A minibinder against the ribosome maturation factor RimM

We start with a minibinder of 77 residues that lays its first and third helices against RimM from Calditrichota. Every structure and every effect on binding described here comes from a prediction model, not a laboratory test.

The target: MPAVFVIGQIVKPQGIHGEVKVKIISSFPERFRELKSVFVGESHASYRVEKARVNGTFAFLKFKGVDDRNQAELLRNCYLYVTERELMPLPDEDAFYLHQIVGLNVFDQTGTPLGTIVNVENYPGNDLFVLEDTGGRQYLIPAIKQFVKNVDIANRTMTIDVVDGLLD

The starting design: MSEYEKFEAKFFKILKETLVLMKEENFEEAKRKIEELKEMLDKSDDIDDGFMYSGLILFLELVYERRRRRYERRRRQ

The two are predicted to dock like this:
Amino acid sequence: MPAVFVIGQIVKPQGIHGEVKVKIISSFPERFRELKSVFVGESHASYRVEKARVNGTFAFLKFKGVDDRNQAELLRNCYLYVTERELMPLPDEDAFYLHQIVGLNVFDQTGTPLGTIVNVENYPGNDLFVLEDTGGRQYLIPAIKQFVKNVDIANRTMTIDVVDGLLD
Amino acid sequence: MSEYEKFEAKFFKILKETLVLMKEENFEEAKRKIEELKEMLDKSDDIDDGFMYSGLILFLELVYERRRRRYERRRRQ
Repeated sequence: MPAVFVIGQIVKPQGIHGEVKVKIISSFPERFRELKSVFVGESHASYRVEKARVNGTFAFLKFKGVDDRNQAELLRNCYLYVTERELMPLPDEDAFYLHQIVGLNVFDQTGTPLGTIVNVENYPGNDLFVLEDTGGRQYLIPAIKQFVKNVDIANRTMTIDVVDGLLD
Repeated sequence: MSEYEKFEAKFFKILKETLVLMKEENFEEAKRKIEELKEMLDKSDDIDDGFMYSGLILFLELVYERRRRRYERRRRQ
């Protein structure tokens, strides 16, 4: 049986249509937006996730088949678990990516070349990619979906949204 | 819009304004915008441990210091 890991705990029903409020225990809260299924409680019963949203350190989930507050109440205090594979949907591969990220050719969304990634600086919350242009100037790019639109390791490219002032 | 979506939209709006202010070398106002983001995060009813938003504030602080030092070096020449 694959190992399972706690990612949160149901603290209460939310509203009247079966949604549950979850205290996030994972260091990567945004994973909750992409969950397809999760194991619930000590029985590790599998539930399909129909809807998910994240708000600070809480997530709100709607499970298939949990359709009213009374049904959601039965899940109060249950821990949520994922397998190791689901624990890190980009996970150990992101930790390995320093050598794969360094050297990527970076483009804006119109295909204009901007330079190459020369380093990744790790910080709590999000990493920063270090982009170096042809003049040798270096820029910090937050490694989040708002700025990094695509990473293609096979073709050695990265696409970013160059908001005004980002590359000065 | 949910309260989280309103917070997120406002946060990124101010973040982008801060980058433009630094491009314009208005570091005094850029610093005030960074402090405003810190206050917004502190006042969030949901949490003050939003890892992503704290990391974005740190990003802005790092950019602020690098660009301010560049500007000050240029002035000495």

Residues numbered above 100 are always the target's, and lower numbers are the binder's unless I say otherwise. On helix 1, F12 rests on I144 and Q146, while L19, V20 and K23 meet the target's tail, where K23 forms a salt bridge with D164. On helix 3, M52, L56 and F59 cover a greasy patch made of L128, L140, P142 and I144. L58 and L62 lean on Y123, and R67 and R70 hydrogen-bond to the tail's backbone. Each mutant is made from the best design so far, which I call the reference.

Mutant 1 swaps F to D at position 51, on helix 3, where the ring only grazes G125. With this swap, predicted binding improves, and we have a new reference. D51 grazes G125 too, so the contacts don't explain the gain. Perhaps a small polar group suits this edge better than a large greasy one.

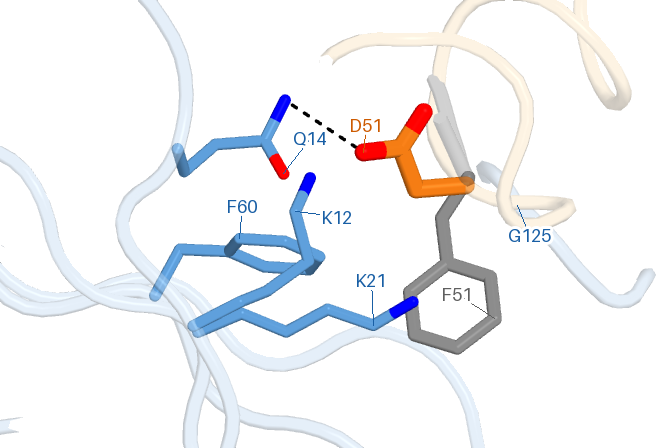
F to D at position 51 near the target's G125, K12 and F60, with the old binder laid onto the new pose, the old side chain gray, the new one orange and target residues blue. Each close-up shows one of several predicted models, with close polar atoms joined by dashes; a bond that most other predictions lack is treated as absent in the text.

Mutant 2 swaps D to P at position 51, S to A at 54, Y to H at 64 and R to N at 76, all on helix 3. Only D51 touches the target, lightly, at G125. Carrying these swaps, the binder is predicted to bind like the reference, which stays. P51 brushes P124 and G125, and the others make no lasting contact. The charge at 51 appears dispensable.

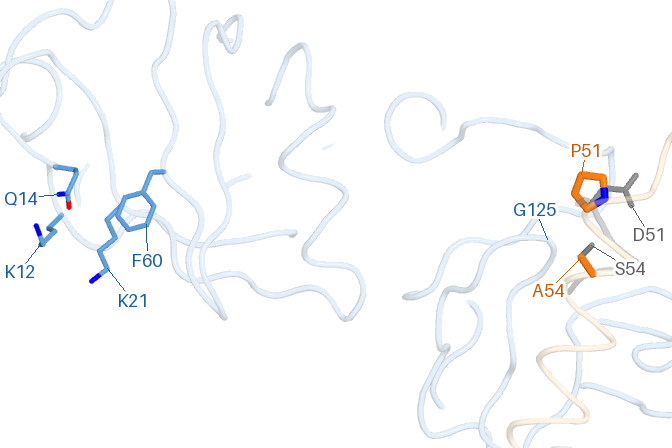
D to P at position 51 and S to A at 54, with the target's G125, K12 and F60.

Mutant 3 swaps E to A at position 5, F to Q at 12, F to Y at 59 and L to M at 62. E5 is off the interface, F12 lies on I144 and Q146, F59 on L128, L140 and P142, and L62 on Y123. Owing to these swaps, the modelled complex weakens, and we drop them. Q12 hydrogen-bonds to Q146 but leaves I144. Y59 keeps the same partners, and M62 adds L128 and L140. Elsewhere, E8 loses its hydrogen bond to Q146, L19 leaves L166 and M52 leaves I144. Uncovering I144, or bringing a hydroxyl to a greasy patch, could be the cost.

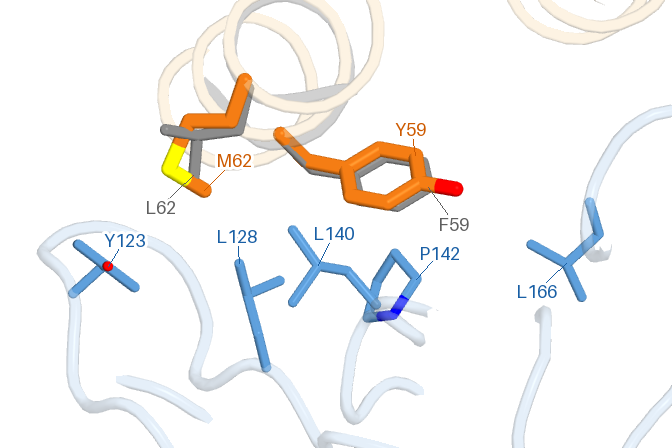
F to Y at position 59 and L to M at 62, with the target's Y123, L128, L140, P142 and L166.

Mutant 4 swaps E to L at position 5, L to D at 19, V to N at 20 and G to Q at 55. L19 sits on G165 and L166, V20 on D164, and G55 just reaches the loop from P124 to N126. For this mutant, predicted affinity falls far below the reference, which stands. The model finds no reliable placement, so there are no new contacts to read. An acid facing a leucine in an already acidic tail is one suspect, and crowding at 55 is another.

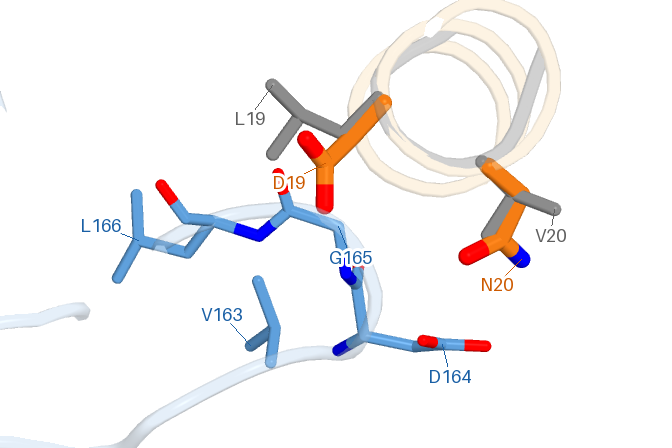
L to D at position 19 and V to N at 20, laid onto the earlier design's pose beside the target's V163 to L166.

Mutant 5 swaps L to I at position 62, which leans on Y123. With isoleucine there, predicted binding holds steady, and we keep the reference. I62 also rests on Y123, which seems to accept either shape of aliphatic side chain.

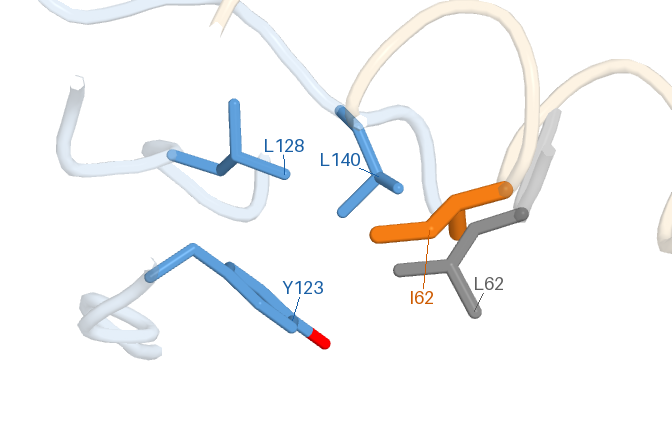
L to I at position 62, with the target's Y123, L128 and L140.

Mutant 6 swaps E to L at position 72, late in helix 3 and clear of the target. Carrying it, the binder is expected to bind about as well as the reference, so we move on without it. L72 finds no partner either, which probably explains the indifference.

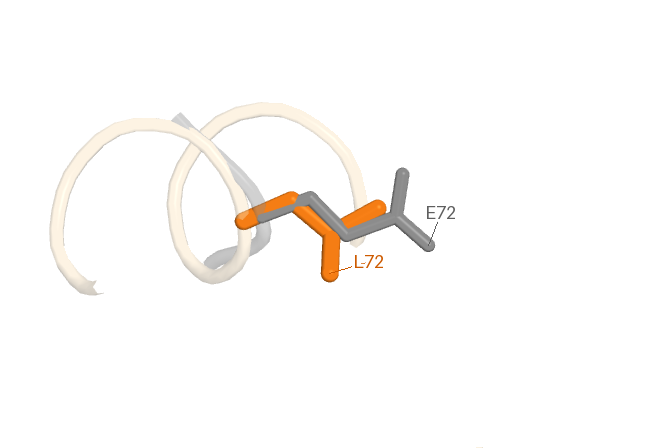
E to L at position 72, with no target residue close enough to draw.

Mutant 7 swaps E to W at position 5, L to F at 19, K to I at 23 and D to I at 46. E5 and the loop residue D46 make no steady contact. L19 lies on G165 and L166, and K23 pairs with D164 while touching G165 and D168. Owing to these swaps, the modelled complex weakens sharply, and they are discarded. F19 and I23 still reach the tail, but the salt bridge is gone. V20 leaves D164 and F12 leaves I144, though M52 picks up Q146. Removing a positive charge beside an acidic tail is a likely contributor, but no mutant tests it alone.

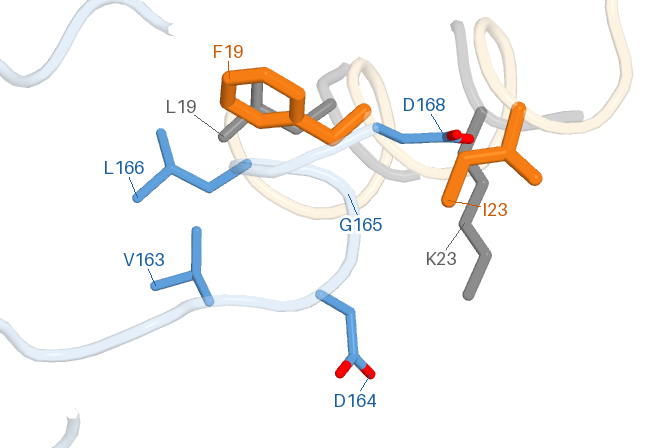
L to F at position 19 and K to I at 23, with the target's D164, G165, L166 and D168.

Mutant 8 swaps Y to L at position 4, D to I at 49, G to Q at 55 and R to S at 67. Y4 and D49 are off the interface, and G55 skims P124 to N126. R67 hydrogen-bonds to the backbone of G165 and L166 and touches D168. Here computed affinity is far lower, and the reference stays. Q55 presses on Y123 and N126, while S67 loses the target, presumably being too short to reach it. Both mutants with Q55 fare badly, but each has other possible causes.

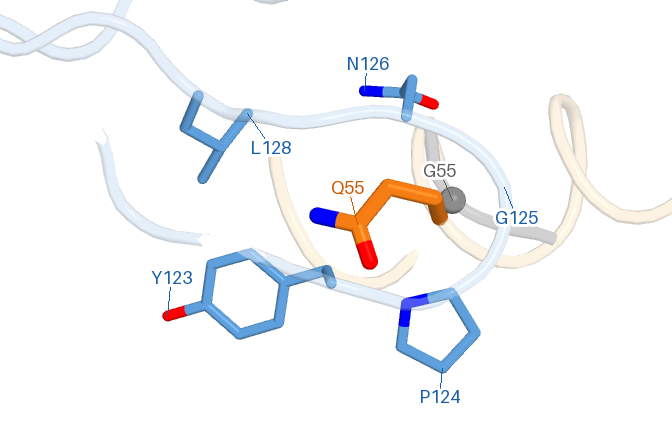
G to Q at position 55, with the target's Y123, P124, G125, N126 and L128.

Mutant 9 swaps K to R at position 16, on helix 1 against V163. With arginine, predicted binding is about the same, and the reference keeps its lysine. R16 touches V163 as well, likely because both side chains offer a long hydrocarbon stem.

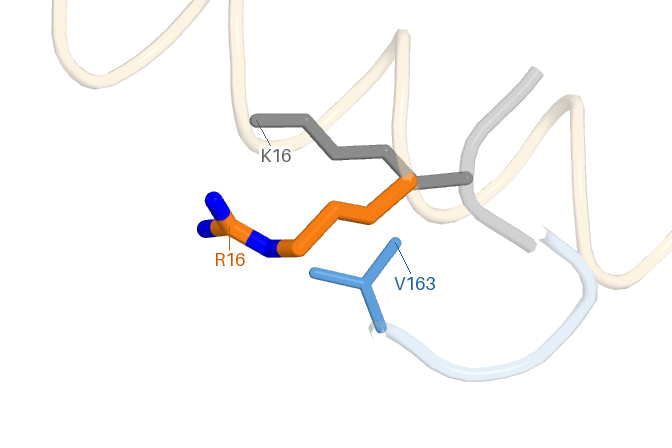
K to R at position 16, with the target's V163.

Mutant 10 swaps D to L at position 51, where the aspartate grazes G125. Carrying leucine, the binder is predicted to bind worse than the reference, so D51 stays. The binder shifts, L51 settles on the target's R53 and F60, and V63 gains contact with L140. Both F and L now trail D here, while P is tolerated in company, which suggests that bulky hydrophobic groups suit this position poorly.

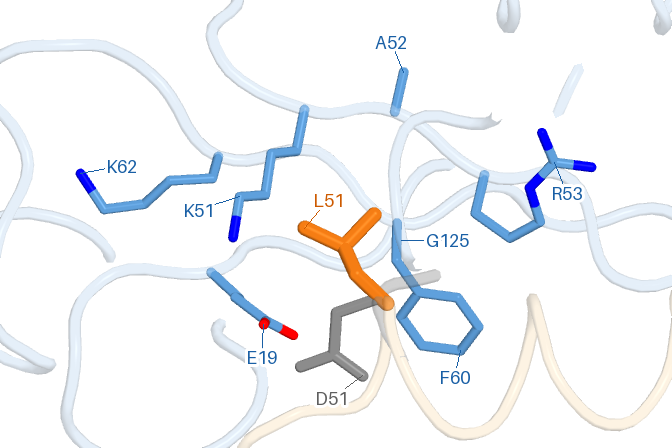
D to L at position 51, with the old binder laid onto the new pose, near the target's R53, F60 and G125.

Mutant 11 swaps E to N at position 35, Y to F at 53, L to I at 58 and L to I at 62. E35, on helix 2, and Y53 have no steady target contact, and both leucines lean on Y123. Owing to these swaps, the modelled complex strengthens, and this becomes the reference. Both isoleucines hold Y123, and I58 adds P124, while R66 leaves L140. A closer fit at 58 is plausible, since I62 alone made little difference, but we cannot separate it from the swaps at 35 and 53.

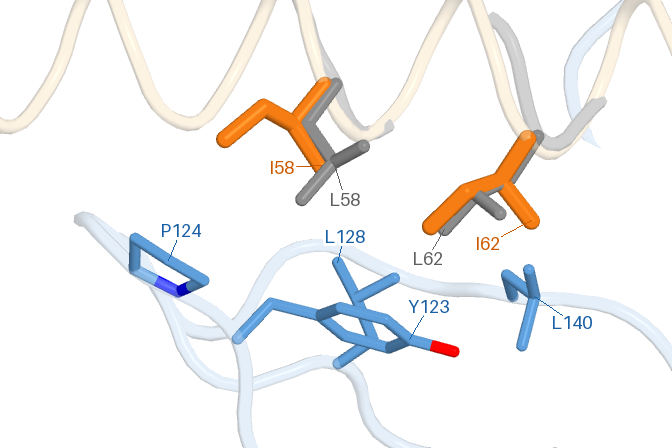
L to I at positions 58 and 62, with the target's Y123, P124, L128 and L140.

Mutant 12 swaps V to I at position 63, which only just reaches L140. For this mutant, predicted affinity matches the reference, and we keep valine. I63 makes fuller contact with L140, but the extra carbon apparently adds little to a patch that F59 already covers.

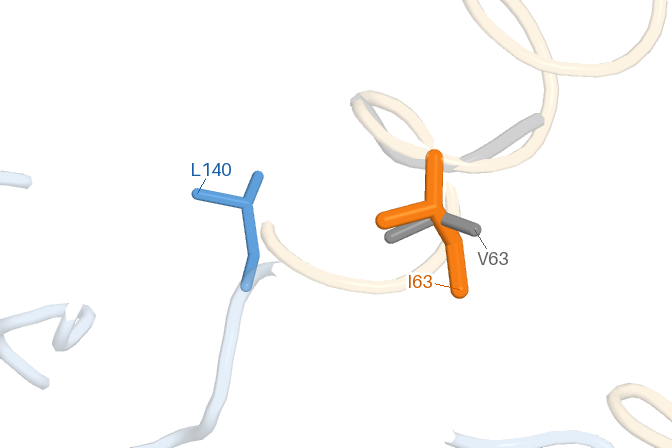
V to I at position 63, with the target's L140.

Mutant 13 swaps L to I at position 15, on helix 1 and in faint contact with F147. With this swap, computed binding holds steady, so the reference is unchanged. I15 is just as marginal, and its shape probably matters little to the target.

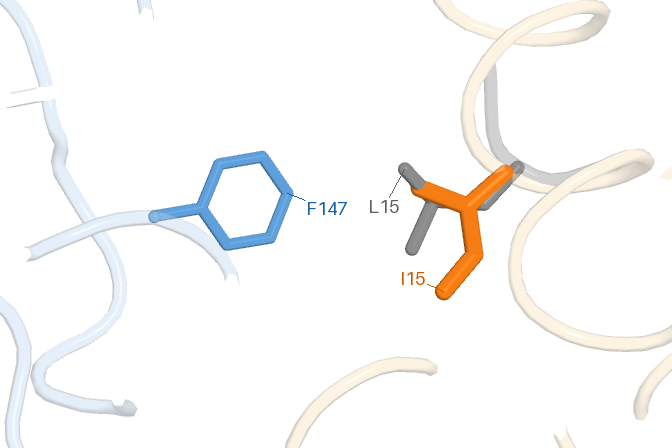
L to I at position 15, with the target's F147.

Mutant 14 swaps E to D at position 8, M to L at 52, R to G at 66 and R to W at 70. E8 hydrogen-bonds to Q146, and M52 lies on I144 with a backbone hydrogen bond to N126. R66 now pairs with E121. R70, although near the positive R137, holds D168 by a salt bridge and a backbone hydrogen bond. Carrying these swaps, the binder is predicted to bind far worse, and the reference stands. The pose moves, and D8, G66 and W70 all lose the target. L52 keeps only I144, and R67 loses its salt bridge to D168. Shedding so many polar links probably matters, and glycine may also loosen the helix.

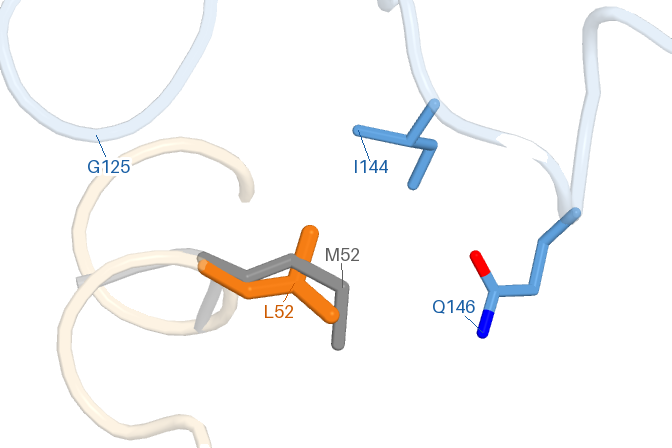
M to L at position 52, with the old binder laid onto the new pose, beside the target's G125, I144 and Q146.

Mutant 15 swaps R to K at position 66, the partner of E121. After this swap, the modelled complex is about as strong as before, and we keep arginine. K66 gives up the salt bridge and merely brushes Q138. That bridge therefore seems optional, and is unlikely by itself to explain mutant 14.

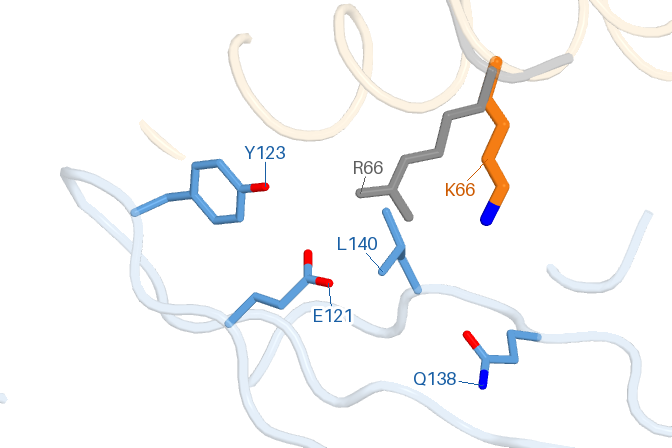
R to K at position 66, with the target's E121, Y123, Q138 and L140.

The best design overall is mutant 11, which carries N35, D51, F53, I58 and I62. It is predicted to bind far better than the start, and the model is confident of its interface.

The final design: MSEYEKFEAKFFKILKETLVLMKEENFEEAKRKINELKEMLDKSDDIDDGDMFSGLIIFLEIVYERRRRRYERRRRQ

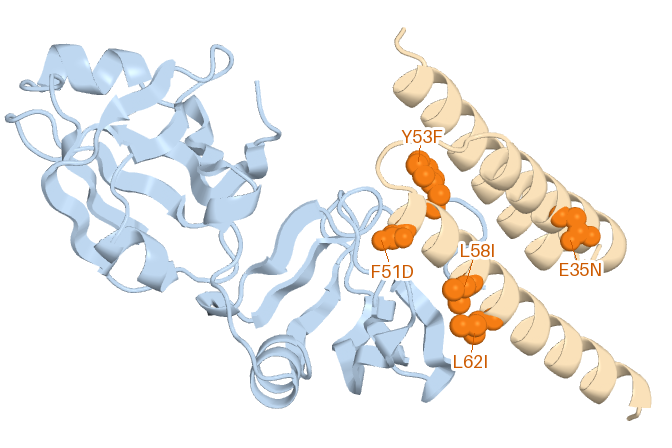
The whole final complex, with the target pale blue, the binder pale orange and side chains that differ from the start as orange spheres.

So what does this target want? The predictions favor a hydrophobic center, with F12, M52, L56 and F59 covering L128, L140, P142 and I144, and aliphatic side chains at 58 and 62 against Y123. At the tail they favor L19 on L166, flanked by long positive side chains at 23, 67 and 70 that reach D164, D168 and the backbone. E8 adds a hydrogen bond to Q146. Most of this rests on contacts and grouped swaps, so individual shares remain uncertain.

Conservative swaps at 15, 16, 62, 63 and 66 leave predicted binding about level. The clearest thing to avoid is a bulky hydrophobic residue at 51, where the predictions prefer aspartate. More tentatively, they disfavor polar residues at 12, 19 and 59, glutamine in place of G55, and removing the positive charges that face the target's tail.